The target is a rhodanese domain-containing protein from Campylobacterota: MKKIIFIMMIGVSLMAQFKTISTSDVEQIVKDGKIAIIDIRRADEFKQYGTIKGSHKLTFFDSKGAYDIQKWMAKFTKIVKTKDTPFVLVCAHANRTKAVGRFLNENGYTNVQELDGGINYGWIDKGKKTVK

The starting binder is an antibody Fv: VH: DVQLQESGPSLVKPSQTLSLTCSVTGDSREFGFLSWIRKFPGNRLEYMGYVDSDGGTSYNPSLKSRISITRDTSKNQYYLDLNSVTTEDTATYYCANLFLEYWGQGTLVTVSA VL: DIVLTQSPATLSVTPGNSVSLSCRASQSVYNALHWYQQKSHESPRLLIKFIKKLESGIPSRFSGSGSGTDFTLSINSVETEDFGMYFCQQSVTSNPTFGGGTKLEIK

Predicted structure:
């Protein structure tokens, strides 16, 4: 059922490619080391809570809540080299990643994923370790 | 399917604070950000600012000293306060998501003595 | 602030003819340039985002093009329902701005 829905969504809409994935999926990604994990939180959040091992720290909304898409994309495209390259977005509670993930998906990125509940609910609260 | 609805007074006196509410129905996880926009007589649109999912804000510099955008996550409501209004603040006020894809119906606020 | 200059201010057209609306940015807006339609007594309606991506439910007679600082909204074979105001908008930073608008009216 999920594979049939996934195939149909690929054939119909790019918005169907933005997925929320589980804690166990991200654990496997960390173990495999083949898919970039991009943590879009602020620097103070990295220091306070740590990051998932191997994550790229790429703040989207700064401490004043401001963003600059052109500057952010210049750094992002050094990590995610093609629009078909899979990657996982992470923020604290999966709200910032919904905004950024939708933006990326609508800009032609076909394999956009986010951690369900973000790092706080979907990782730390589930007893998973972070690195500082 | 997300719905946005502005509410508040239609008439405010000069020097008072204009206060509006945006009520959001639907999945709030999809809608962690909220923007305010206004349209002046003469069809000029002005972005006012947003509040983010953590309560952080980004404001139009021209309004920075007078504007406050806040949220109550338990009620799925967002608030605009604009202090010290003048007749130049007469406009239709809209709420919308961060990227301005979904807009409320708008509410006309007239600032008049 | 990034200034968006729309031209012409008013465009009179006979239904069935095609038109192009211009939006010029004071600096590069990356691809974060969007087009809205607003009819009298309605909220703005998103037509096109990211220069050329047509929103769901928008007729294919609408299209967008351009890059950098120069952008165009095109309407092939204008229909009577298309008359109204058209605005460009940029969101490259957290201080979005709108163009002054183009009024599309019946000739």
């Amino acid at each position: 059922m999920k594979k049939i829905i996934f195939i149909m969504m690929i054939g119909v809409s790019l918005m169907a490619q933005f997925k929320t994935i589980s804690t166990s999926d991200v654990e496997q990604i960390v173990k495999d080391g083949k898919i970039a994990i991009i943590d879009i939180r602020r620097a103070d959040e990295f220091k306070q809570y740590g990051t998932i091992k191997g994550s790229h720290k790429l703040t989207f909304f700064d401490s004043k809540g401001a963003y600059d898409i052109q500057k952010w994309m210049a750094k992002f495209t050094k990590i995610v080299k093609t629009k078909d390259t899979p990657f996982v977005l992470v923020c604290a509670h999966a709200n910032r990643t919904k905004a950024v993930g939708r933006f990326l998906n609508e800009n032609g990125y076909t394999n956009v994923q986010e951690l369900d509940g973000g790092i706080n609910y979907g990782w730390i609260d589930k007893g998973k370790k972070t690195v500082k | 399917d997300v719905q946005l609805q502005e509410s508040g007074p239609s008439l405010v006196k000069p020097s008072q604070t204009l206060s509006l509410t945006c009520s959001v129905t639907g999945d709030s996880r999809e809608f962690g950000f909220l923007s305010w926009i206004r349209k002046f007589p003469g069809n000029r649109l002005e972005y006012m600012g947003y509040v983010d999912s953590d309560g952080g804000t980004s404001y139009n510099p021209s309004l920075k000293s007078r504007i406050s955008i806040t949220r109550d996550t338990s009620k799925n409501q967002y608030y605009l306060d604009l202090n010290s209004v003048t007749t130049e603040d007469t406009a239709t006020y809209y709420c919308a998501n961060l990227f301005l894809e979904y807009w409320g119906q708008g509410t006309l606020v007239t600032v008049s003595a | 602030d990034i200034v968006l200059t729309q031209s012409p201010a008013t465009l009179s057209v006979t239904p069935g003819n095609s038109v192009s609306l211009s939006c010029r940015a004071s600096q590069s807006v990356y691809n974060a340039l969007h087009w809205y339609q607003q009819k009298s007594h309605e909220s703005p309606r998103l037509l096109i985002k990211f220069i050329k991506k047509l929103e769901s439910g928008i007729p294919s007679r609408f299209s967008g093009s351009g890059s950098g600082t120069d952008f165009t909204l095109s309407i092939n074979s204008v229909e009577t329902e298309d008359f109204g105001m058209y605005f460009c908008q940029q969101s490259v930073t957290s201080n979005p701005t709108f163009g002054g608008g183009t009024k599309l009216e019946i000739k």

The site combines loop residues, including F61 and G65 to D68, with helical residues, including I69, Q70 and a face running from N95 to N107. Binder residues carry the prefix VH or VL, and unprefixed residues belong to the target; numbering is sequential along each chain. All structures and binding effects are model predictions, and experiments might show otherwise. Each mutant is compared with the parent sequence, the best design up to that point.

## VH Y102K and VL Y30F

VH Y102 grazes R102, while VL Y30 rests on I69, Q70 and M73. Introducing these swaps leaves predicted affinity about the same, and the parent sequence stays. VH K102 makes no stable contact and VL F30 keeps the tyrosine's partners, suggesting that the VL Y30 hydroxyl matters little.

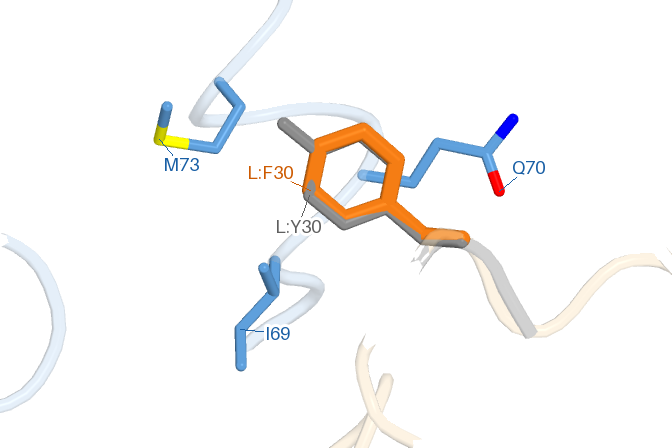
VL Y30F beside I69, Q70 and M73, with the old side chain gray, the new one orange and target residues blue. Throughout, dashed lines are the polar contacts of just the one model drawn; the description keeps to bonds found in a majority of the models.

## VH Y50F and VL S94R

VH Y50 hydrogen-bonds to the G65 backbone and touches Y67; VL S94 lies against A66 and hydrogen-bonds to the Y67 backbone. This form is predicted to perform far worse than the parent sequence and is dropped. It cannot be placed reliably on the target. Lost hydroxyl bonds or arginine's bulk could be responsible.

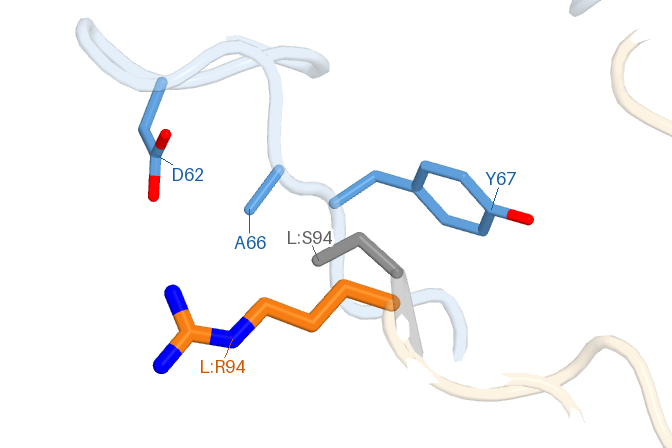
VL S94R with D62, A66 and Y67.

## VL K49Y and VL F50Y

The framework residue VL K49 forms a salt bridge with E106, and VL F50 sits against F103 and N107. Relative to the parent sequence, computed binding deteriorates sharply, and neither swap is kept. VL Y49 only brushes E106, while VL Y50 meets F103 and E106. Losing the bridge is a plausible cost, despite a new one between VH E30 and R102.

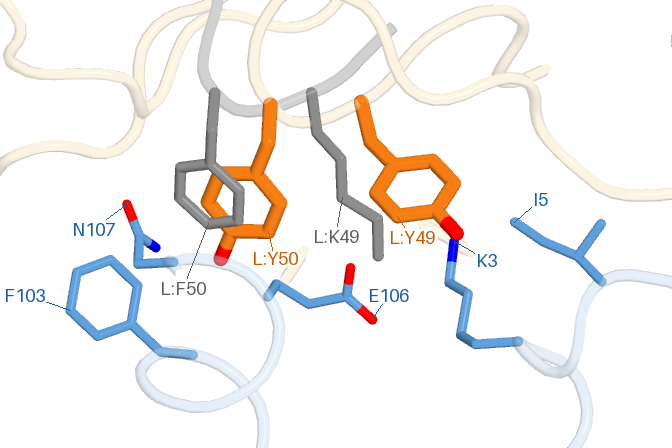
VL K49Y and VL F50Y with F103, E106 and N107.

## VH G32H and VH L98F

VH G32 in CDR-H1 has no lasting contact, and VH L98 in CDR-H3 touches F61. With these swaps, modelled binding improves, and both enter the parent sequence. VH H32 hydrogen-bonds to N95 and leans on K98, while VH F98 reaches F61, Y67 and A99. Both larger side chains probably fill unused space, though their contributions cannot be separated.

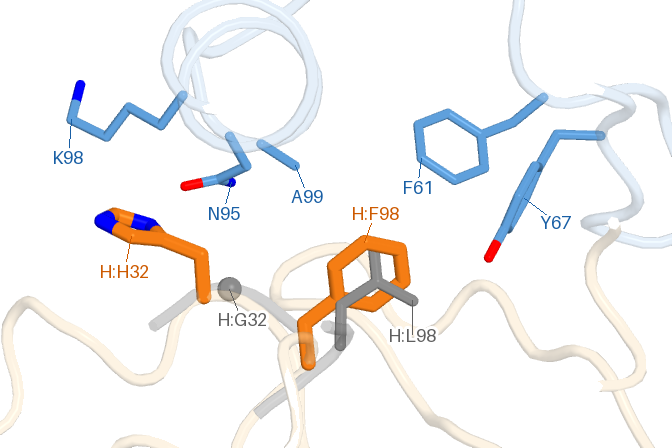
VH G32H and VH L98F with F61, Y67, N95, K98 and A99.

## VH Y50D and VH E101A

VH Y50 now touches F61 as well as bonding to G65, and VH E101 forms a salt bridge with R102. Introducing the pair greatly lowers predicted affinity, so it is discarded. No dependable bound structure emerges, but removing both an aromatic contact and a charge pair is a likely cause.

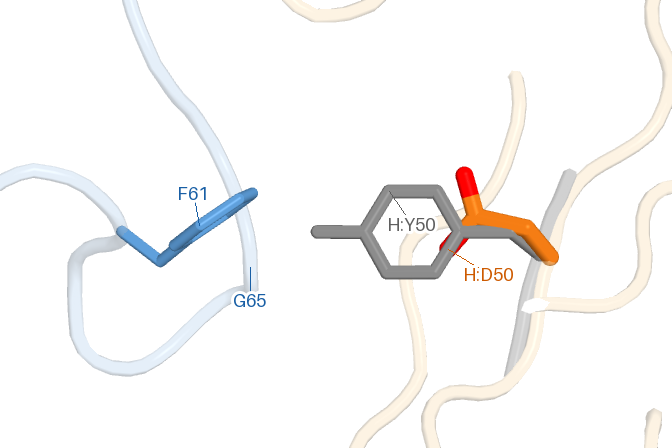
VH Y50D, laid onto the parent sequence's pose, with F61 and G65.

## VH D54Q

VH D54 in CDR-H2 hydrogen-bonds to H93. The glutamine form is predicted to perform worse than the parent sequence, so aspartate remains. VH Q54 still bonds to H93, which suggests that aspartate's charge or shorter reach matters beyond that bond. VH K64 also comes close to the target's like-charged K64.

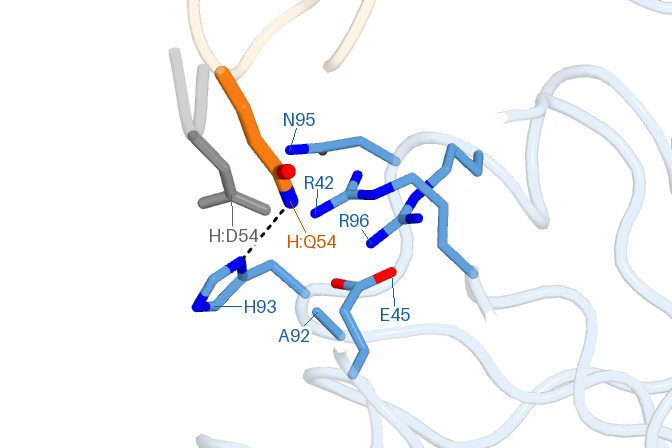
VH D54Q with R42, E45, H93, N95 and R96.

## VL Y30R and VL F50Y

VL Y30 covers I69, Q70 and M73, and VL F50 covers F103, E106 and N107. Relative to the parent sequence, expected binding deteriorates severely, and the mutant is set aside. VL R30 loses I69, whereas VL Y50 keeps the same neighbours. A charge may suit the partly nonpolar patch poorly, although the added hydroxyl could also contribute.

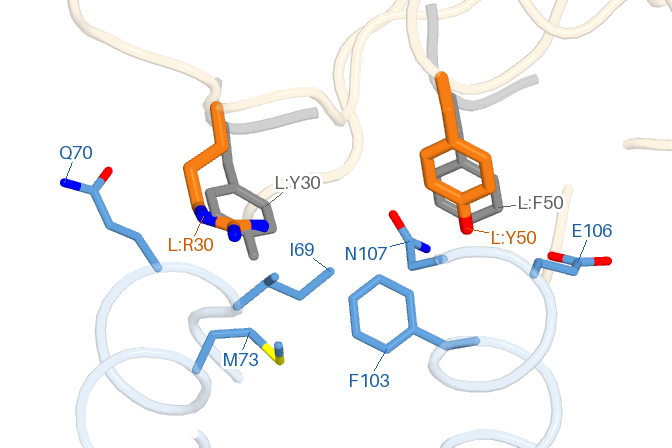
VL Y30R and VL F50Y with I69, Q70, M73, F103, E106 and N107.

## VH E101F and VL K53H

VH E101 pairs with R102, and VL K53 lies along E106, bonding to its backbone. Here predicted binding worsens, and the parent sequence stands. VH F101 finds no steady partner and VL H53 scarcely reaches E106, so the loss plausibly reflects weaker polar ties to this helix.

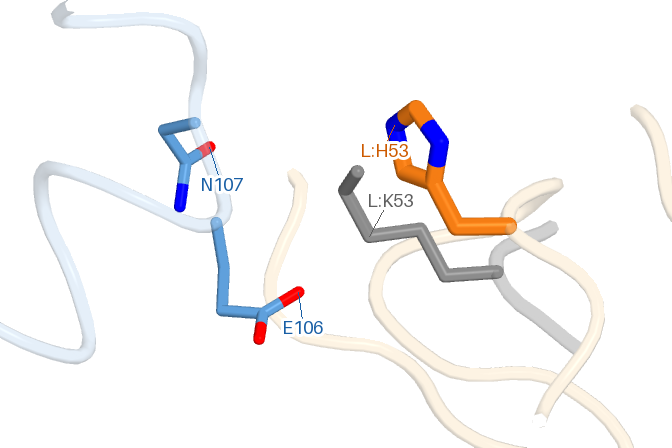
VL K53H with E106 and N107.

## VH G56D

VH G56 in CDR-H2 makes no persistent contact. Introducing aspartate raises predicted affinity, and the swap is carried forward. VH D56 forms a salt bridge with R42. Since this is the only swap, the gain belongs to it, most likely through that new charge pair.

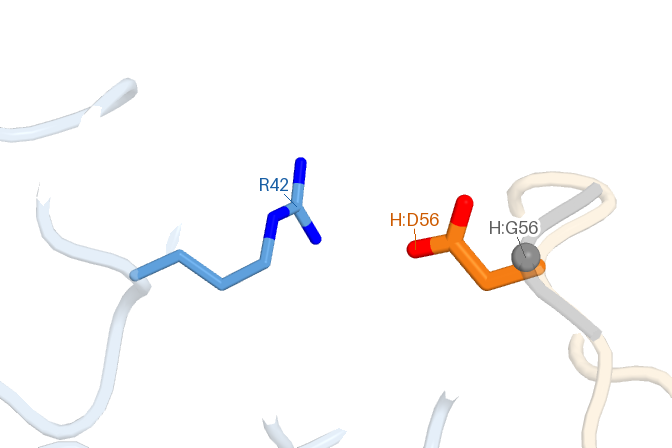
VH G56D with R42.

## VL T93I and VL S94W

In CDR-L3, VL T93 touches D68, VL S94 touches A66, and both hydrogen-bond to Y67. This form is computed to perform on a par with the parent sequence and is not adopted. The packing persists, as does the bond between the backbones of VL W94 and Y67, but the pair's other hydrogen bonds disappear. New bonds from VH S58 to the K64 and G65 backbone may compensate.

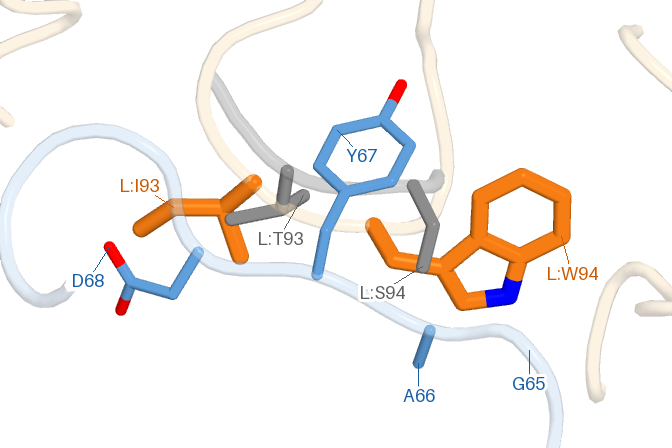
VL T93I and VL S94W with G65, A66, Y67 and D68.

## VH E101P and VL F50Y

VH E101 bridges to R102 near the like-charged E106, and VL F50 rests on F103, E106 and N107. Relative to the parent sequence, modelled binding deteriorates, and both swaps are dropped. VH P101 has no stable contact, while VL Y50 retains the ring's partners. The missing bridge again offers an explanation, though proline's rigidity or the hydroxyl may add to it.

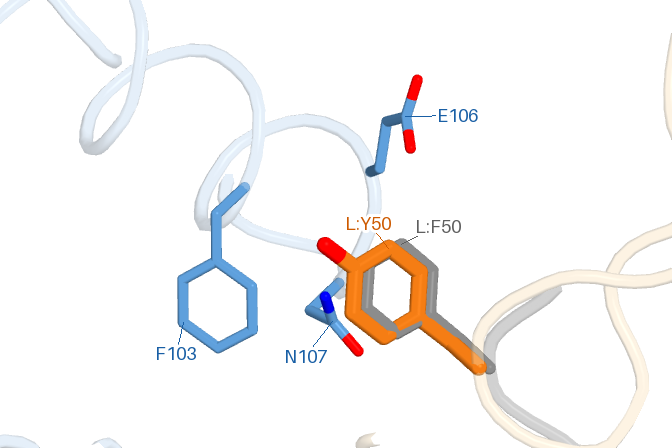
VL F50Y with F103, E106 and N107.

## VH H32G and VH D54S

VH H32 bonds to N95 and touches K98, while VH D54 now bonds to H93 and N95. With these swaps, predicted binding worsens greatly, and the parent sequence is retained. Neither smaller residue holds a steady contact, consistent with a need to reach the polar patch around N95.

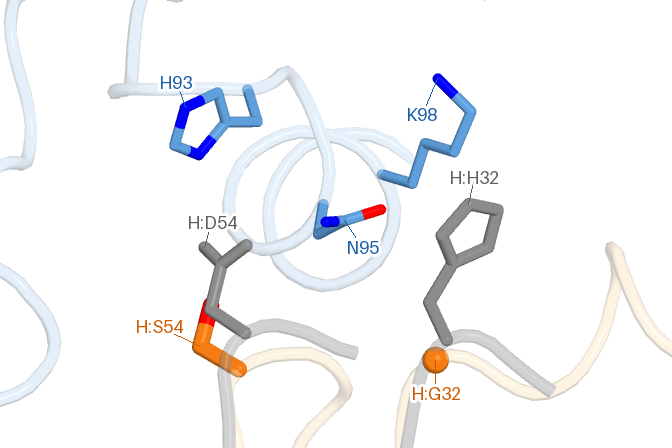
VH H32G and VH D54S with H93, N95 and K98.

## VH H32Q and VH S58E

VH H32 engages N95 and K98, and VH S58 lies against G65. Introducing these swaps lowers computed affinity steeply, so neither is kept. VH Q32 retains K98 but loses N95, and VH E58 meets G65 and A66. The cost may come from the lost hydrogen bond, from placing a charge against uncharged loop residues, or both.

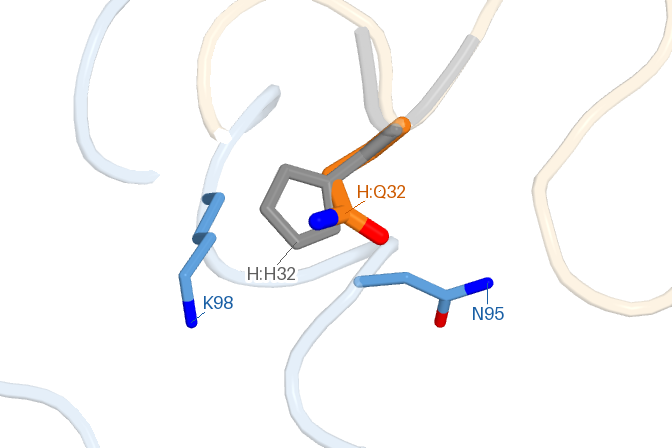
VH H32Q with N95 and K98.

## VH S58F and VL A32N

VH S58 contacts G65, and VL A32 just reaches I69. This form is predicted to perform better than the parent sequence and replaces it. VH F58 spans G65 and A66, while VL N32 lightly touches I69, Q70 and F103; VL Y30 loses I69 and M73. A flat ring may fit well over the small loop residues, but neither swap is tested alone.

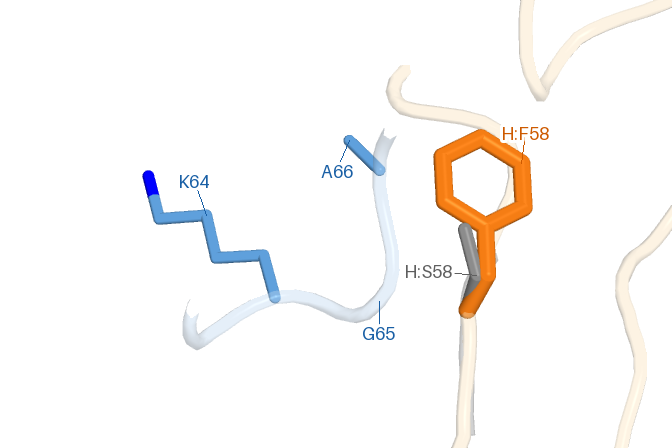
VH S58F with K64, G65 and A66.

## VH E101D and VL P96I

VH E101 pairs with R102, and VL P96 has no regular partner. Relative to the parent sequence, predicted binding is essentially unchanged, and the swaps are not taken up. VH D101 preserves the salt bridge and VL I96 skims Y67, suggesting that charge matters more than length at VH 101.

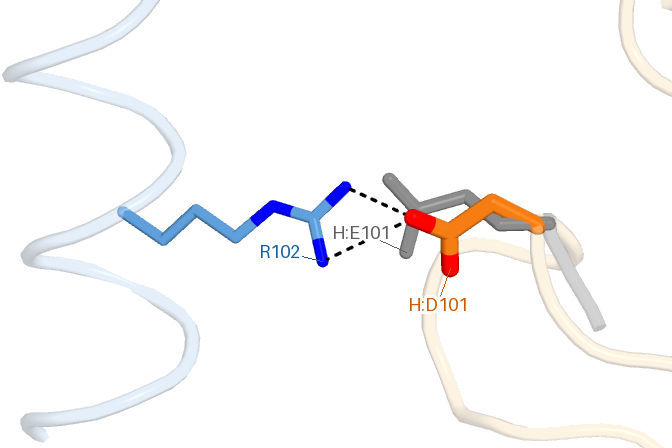
VH E101D with R102.

## The resulting interface

The best design overall carries VH G32H, VH G56D, VH S58F, VH L98F and VL A32N, and is predicted to bind far better than the start.

Its sequence is: VH: DVQLQESGPSLVKPSQTLSLTCSVTGDSREFHFLSWIRKFPGNRLEYMGYVDSDGDTFYNPSLKSRISITRDTSKNQYYLDLNSVTTEDTATYYCANFFLEYWGQGTLVTVSA VL: DIVLTQSPATLSVTPGNSVSLSCRASQSVYNNLHWYQQKSHESPRLLIKFIKKLESGIPSRFSGSGSGTDFTLSINSVETEDFGMYFCQQSVTSNPTFGGGTKLEIK

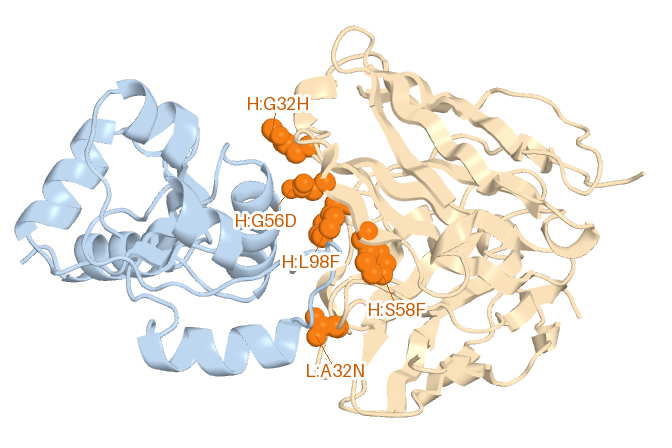
The final complex, with the target pale blue, the binder pale orange and side chains that differ from the start as orange spheres.

The predictions favor an aromatic core, with VH F33, VH Y50, VH F98 and VH F99 collectively covering F61, Y67 and A99, flanked by VH F58 over G65 and A66 and VL F50 on F103. Around it they favor complementary charges: aspartate at VH 56 for R42, either acid at VH 101 for R102, and probably lysine at VL 49 for E106. VH H32 and VH D54 supply hydrogen bonds to the H93 and N95 patch. CDR-L3 holds Y67 and I69 largely through its backbone, which may explain why it accepts some bulky side chains.

The predictions disfavor glutamine at VH 54. They also disfavor mutants that remove the VH 101 acid, replace VH H32 or VH Y50, put arginine at VL 30 or VL 94, or add a hydroxyl to VL F50, although each of these cautions rests on paired swaps.